The binder covers a short helix and the neighboring strand and loops of the RQC P-site tRNA stabilizing factor from the Terrabacteria group, a surface that mixes aliphatic side chains with acidic ones.

Target: MRLDRYLKVSRLIKRRSVAKEVADGGSIFVNGRVAKPSTEVKIGDELELKLGRNIIGVKVVLLLDHADVLQAEEMYEILYQESMTERRS

Starting nanobody: QVQLVESGGGLVQAGGSLRLSCAASGYTVSRSSSGWYRQAPGKERELVAGIMRQRGTIYYADSVKGRFTISRDNAKNTVYLQMNSLKPEDTAVYYCAAVIRTYSGSPYWGQGTQVTVSS

A model of the two together, with the target as the first chain:
């Protein structure tokens, strides 16, 4: 599944145009490598999304062609979340 | 075995209130995403409220915002839908649902409870 479609269907990024823009900007990593909107996403892949001041790491659990809000929540497992606004250690 | 049992439906006058309950067994509600769906005659089933497992985020359909409240009681393993200011358009069968990570992402469903709002 394309990265930009996965991000939209999973609702990690609500709008596909924003998902493409963020991926083109080099803010999305798949298994530690910078990804493009067309990058293939597979079950078990680890994604890191740098969304403004926030970083979210997820593991891909399901690939659904379409999902409502409740189903989309289960397409991924959150591995970590951070804010880059302030660092203490 | 997963079971979801809805209760609290019935006939109510417009402007009235109902509280739906969904008693869950075979899984822990705090470890799953829970939702209330409804299906009116001749319409597709729609998600009206949900509690997301991972972020704790609560979702409401625009048609019920400010009138419906979803909540859960983890000690009783039960999910609730408080429905206030009911309208005839809210008439539907209401289904409790749970999405449990283990499979296809398809929800487990209860049998449904009828809510009828008269004018």

None of these binders has been made or assayed, so structures and binding effects alike are predictions. Numbering is sequential along each chain, with no antibody scheme.

At the start, the binder's S33, Y37, M52 and V99 surround target L70, while R53 and R101 form salt bridges with target glutamates. Binder Q54 hydrogen-bonds to the target backbone at E73, Y76 and I78. Each variant carries swaps in the binder and is compared with the parent, the best design so far.

S34R/G35R is predicted to destabilize the complex severely. Both original CDR1 residues only graze target L70. Two arginines may not fit there, but the variant has no reliable pose to confirm this.

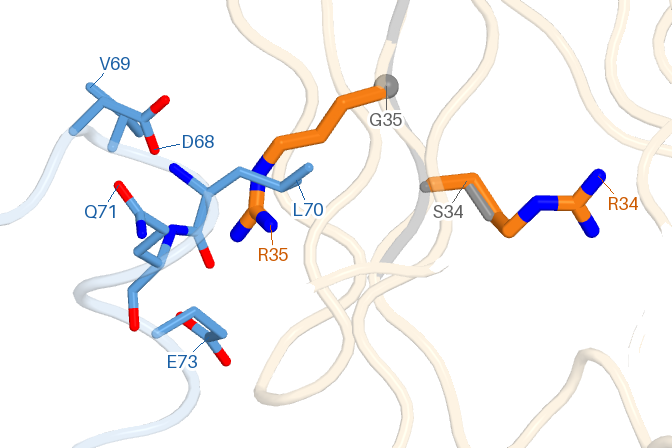
G35R and S34R laid onto the parent's pose near target D68, V69, L70, Q71 and E73, with old side chains gray, new ones orange and target residues blue. Each close-up shows one of several predicted models, with close polar atoms joined by dashes; the text counts only contacts that most of the models share.

S33T/M52A is predicted to be neutral, and the parent stays. T33 keeps the hydrogen bond to target E74 and adds packing against it, while A52 loses methionine's contacts with target V69 and L70. Gains and losses may cancel.

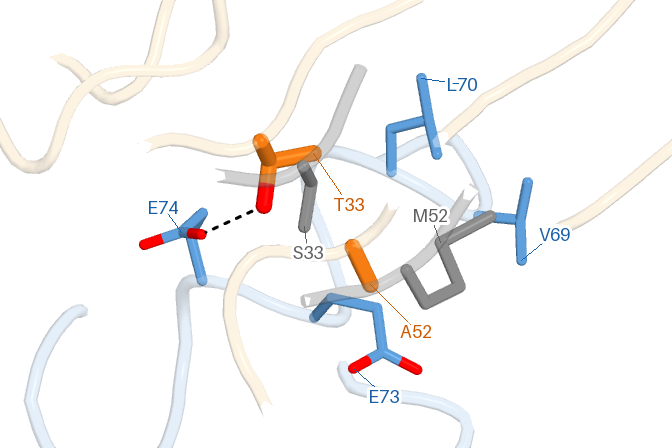
S33T and M52A with target V69, L70, E73 and E74.

For G50Q/R53K/P107I, the predicted effect is strongly negative. In the parent, R53 pairs with target E74, and G50 and P107 skim target L70 and Q71, respectively. The variant cannot be placed with confidence, leaving the cause open.

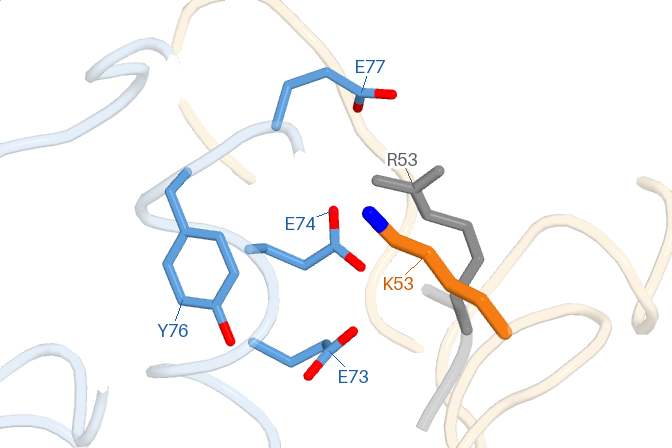
R53K laid onto the parent's pose near target E73, E74, Y76 and E77.

With G35K/G105P, computed binding goes down sharply. The glycines lie beside target L70 and target L62 and Q71, respectively. No dependable pose emerges; lysine may crowd the helix, or proline may distort CDR3.

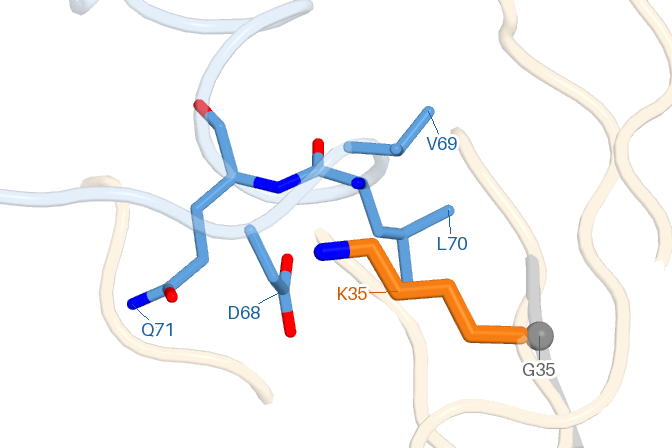
G35K laid onto the parent's pose near target D68, V69, L70 and Q71.

Y59D/G105S is predicted to be harmless but no improvement, and is not kept. D59 largely gives up tyrosine's packing on target V69. In possible compensation, S105 rests against target L62 and L64 and makes a backbone hydrogen bond to Q71.

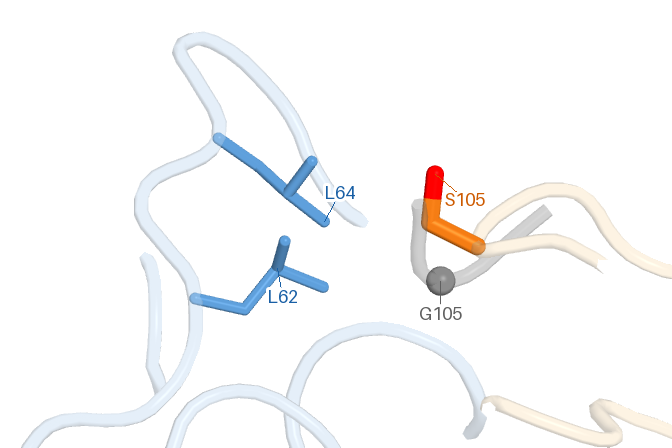
G105S with target L62 and L64.

Q54I/P107S is predicted to be highly deleterious. Isoleucine cannot make glutamine's side-chain hydrogen bonds to the target backbone, whereas P107 has only a faint contact with target Q71 to lose. That makes Q54I the likelier cause, though it is not isolated and the pose is unresolved.

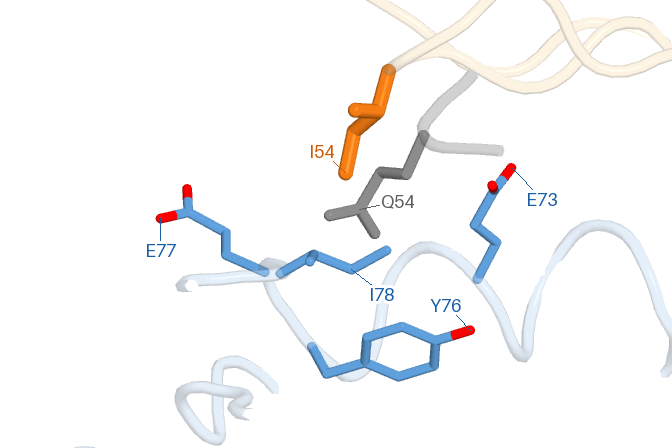
Q54I with target E73, Y76, E77 and I78.

S33T/T57R/P107K is predicted to stabilize the complex and becomes the parent. T33 again adds packing on target E74. Where T57 has no steady contact, R57 forms a salt bridge with target E73 and a hydrogen bond to Y76. K107 pairs with target D68 and lies against Q71. Since S33T also appears in a neutral variant, the new positive charges facing acidic residues plausibly drive the gain, though neither is tried alone.

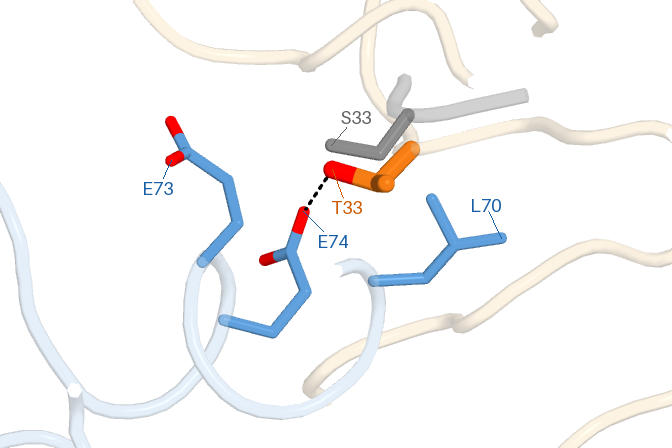
S33T with target L70, E73 and E74.

T33H/G105W has a strongly negative predicted effect. In the parent, T33 fits against target L70 and E74, and the G105 backbone bonds to target Q71. Rings may be too bulky for these sites, and the variant finds no convincing pose.

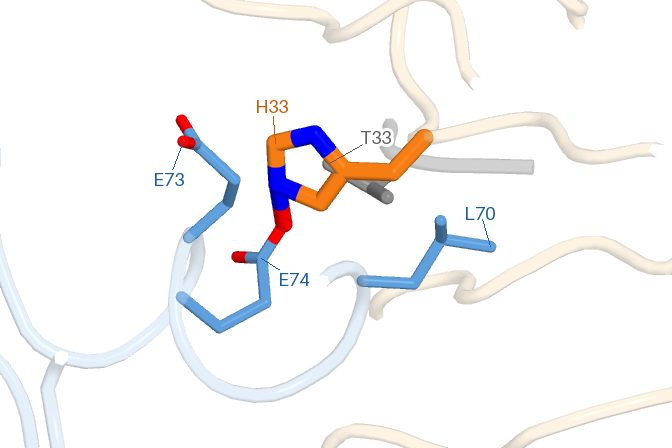
T33H with target L70, E73 and E74.

With R101N/S104G, computed binding goes up, and both swaps carry forward. Position 101 trades a salt bridge with target E77 for a hydrogen bond to E74 and packing on V61, L62 and E74. A shorter, neutral amide may suit this partly hydrophobic spot. Position 104 brushes target L62 and L64 before and after, so any contribution from glycine may come through loop shape.

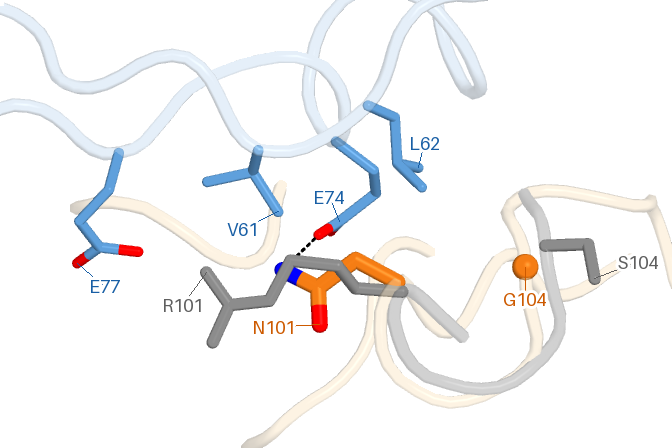
R101N and S104G with target V61, L62, E74 and E77.

S34D/N101D is predicted to be harmful. Position 34 stays at the margin of target L70, but D101 loses asparagine's packing and hydrogen bond and sets a negative charge beside target E74. Aspartate and asparagine are similar in size, so repulsion is a likely explanation.

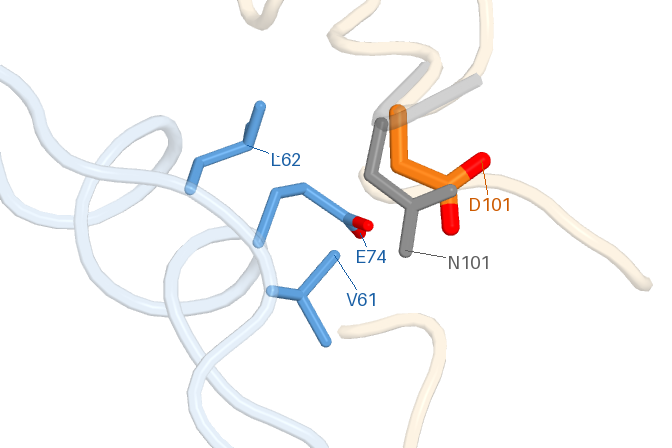
N101D with target V61, L62 and E74.

G35A/R53W is predicted to destabilize the complex greatly. The parent's R53 forms salt bridges with target E74 and E77, which tryptophan cannot replace, and even a methyl at position 35 might crowd target L70. Without a trustworthy pose, both remain conjectures.

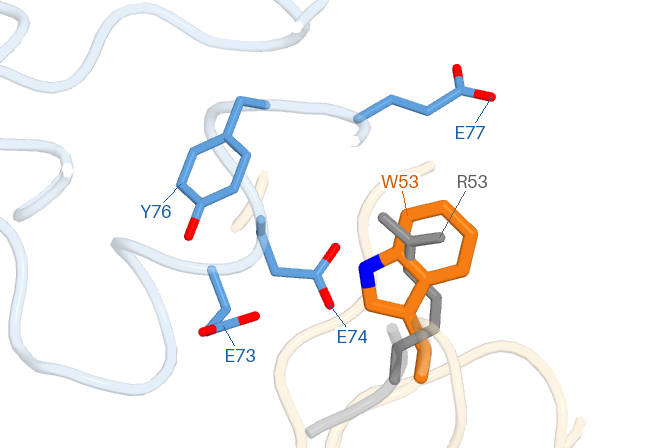
R53W with target E73, E74, Y76 and E77.

For G35F/R53T/S106G, computed binding falls steeply. The same salt bridges are forfeited, a large ring replaces the glycine next to target L70, and a serine that grazes target Q71 is removed. The variant has no reliable placement.

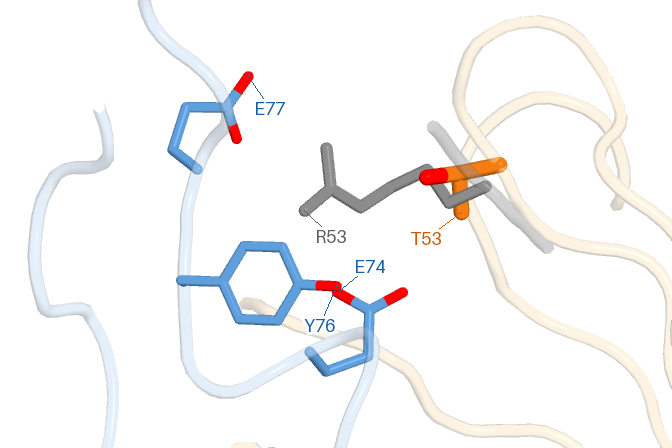
R53T laid onto the parent's pose near target E74, Y76 and E77.

R55F/I100F is predicted to be beneficial and becomes the parent. R55 hardly reaches target I78 and Q81, whereas F55 packs against I78, a natural partner for a hydrophobic ring. F100 gains only a glancing contact with target E74. The contacts point to F55, although F100 could help by shaping CDR3.

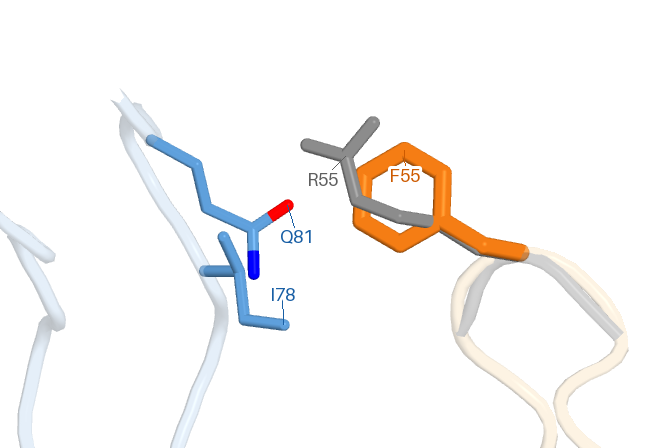
R55F with target I78 and Q81.

The predicted effect of M52A/N101R is negative. A52 loses contact with target L70. R101 forms salt bridges with target E74 and E77 but gives up asparagine's packing on L62 and E74. Added charge pairs apparently fail to offset the lost packing.

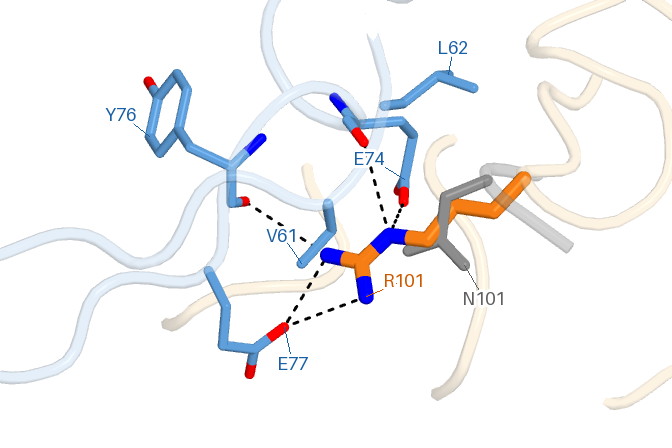
N101R with target V61, L62, E74, Y76 and E77.

T33S/V99T/N101D is predicted to be very harmful. S33 and T99 both hydrogen-bond to target E74, but their packing shrinks to L70 alone, and D101 again places like charge near E74. The drop exceeds that of S34D/N101D, suggesting that thinner packing compounds the repulsion.

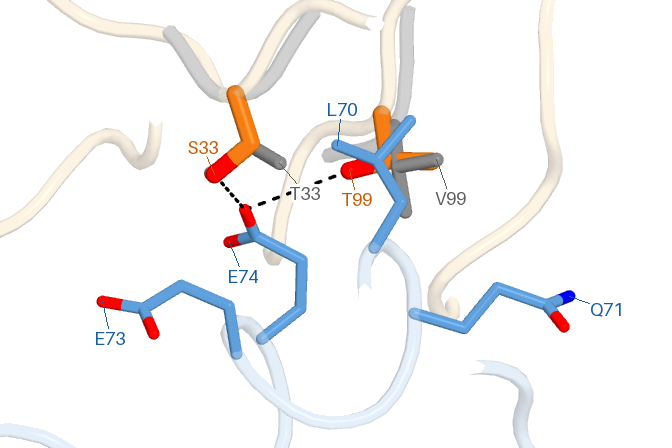
T33S and V99T with target L70, Q71, E73 and E74.

G35R/G50N/G104I sends computed binding far down. The parent's G35 and G50 lightly touch target L70, and G104 skims target L62 and L64. These glycines may leave room for a close approach, but no credible pose shows which swap matters.

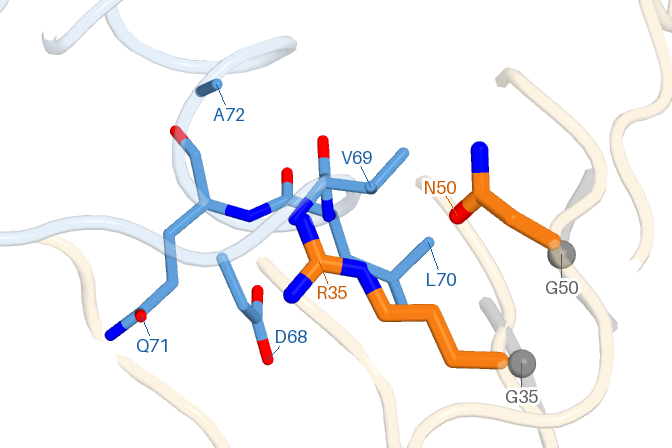
G35R and G50N laid onto the parent's pose near target D68, V69, L70, Q71 and A72.

S34G/F55W/Y59Q is predicted to be deleterious. W55 keeps the contact with target I78 and adds Q81, and position 34 still only grazes target L70. Q59 loses tyrosine's packing on target V69, and binder R53 no longer packs against target E74. These losses may outweigh the larger ring's extra reach.

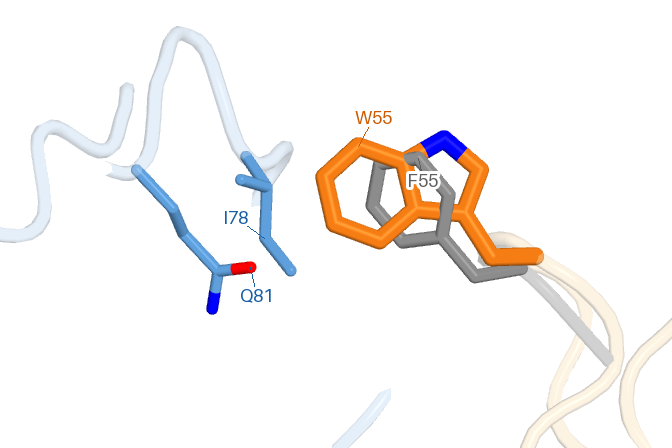
F55W with target I78 and Q81.

The best design overall is S33T/R55F/T57R/I100F/R101N/S104G/P107K. Its predicted binding is far better than that of the starting nanobody, with moderate confidence in the modelled interface.

Final sequence: QVQLVESGGGLVQAGGSLRLSCAASGYTVSRSTSGWYRQAPGKERELVAGIMRQFGRIYYADSVKGRFTISRDNAKNTVYLQMNSLKPEDTAVYYCAAVFNTYGGSKYWGQGTQVTVSS

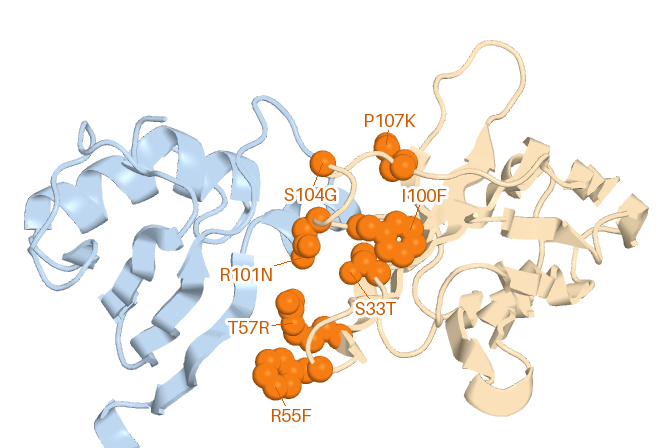
The whole final complex, with the target pale blue, the binder pale orange and side chains that differ from the start as orange spheres.

The predictions favor a binder that packs closely around target V69 and L70, using a small threonine at 33 and hydrophobic or aromatic side chains at Y37, L47, M52, Y59 and V99. Around that center, they favor positive charges facing the target's acids: R53 with E74, R57 with E73 and K107 with D68. Neutral amides suit binder position 54, which bonds to the target backbone, and position 101, which bonds to target E74 while touching V61 and L62. Phenylalanine at 55 suits target I78.

The predictions disfavor a negative charge at binder position 101, replacement of R53 or Q54, and larger residues in place of G35 or G50. Histidine at 33 and tryptophan or proline at 105 also appear only in variants that fare badly. Every variant combines swaps, so each single-position preference is an inference.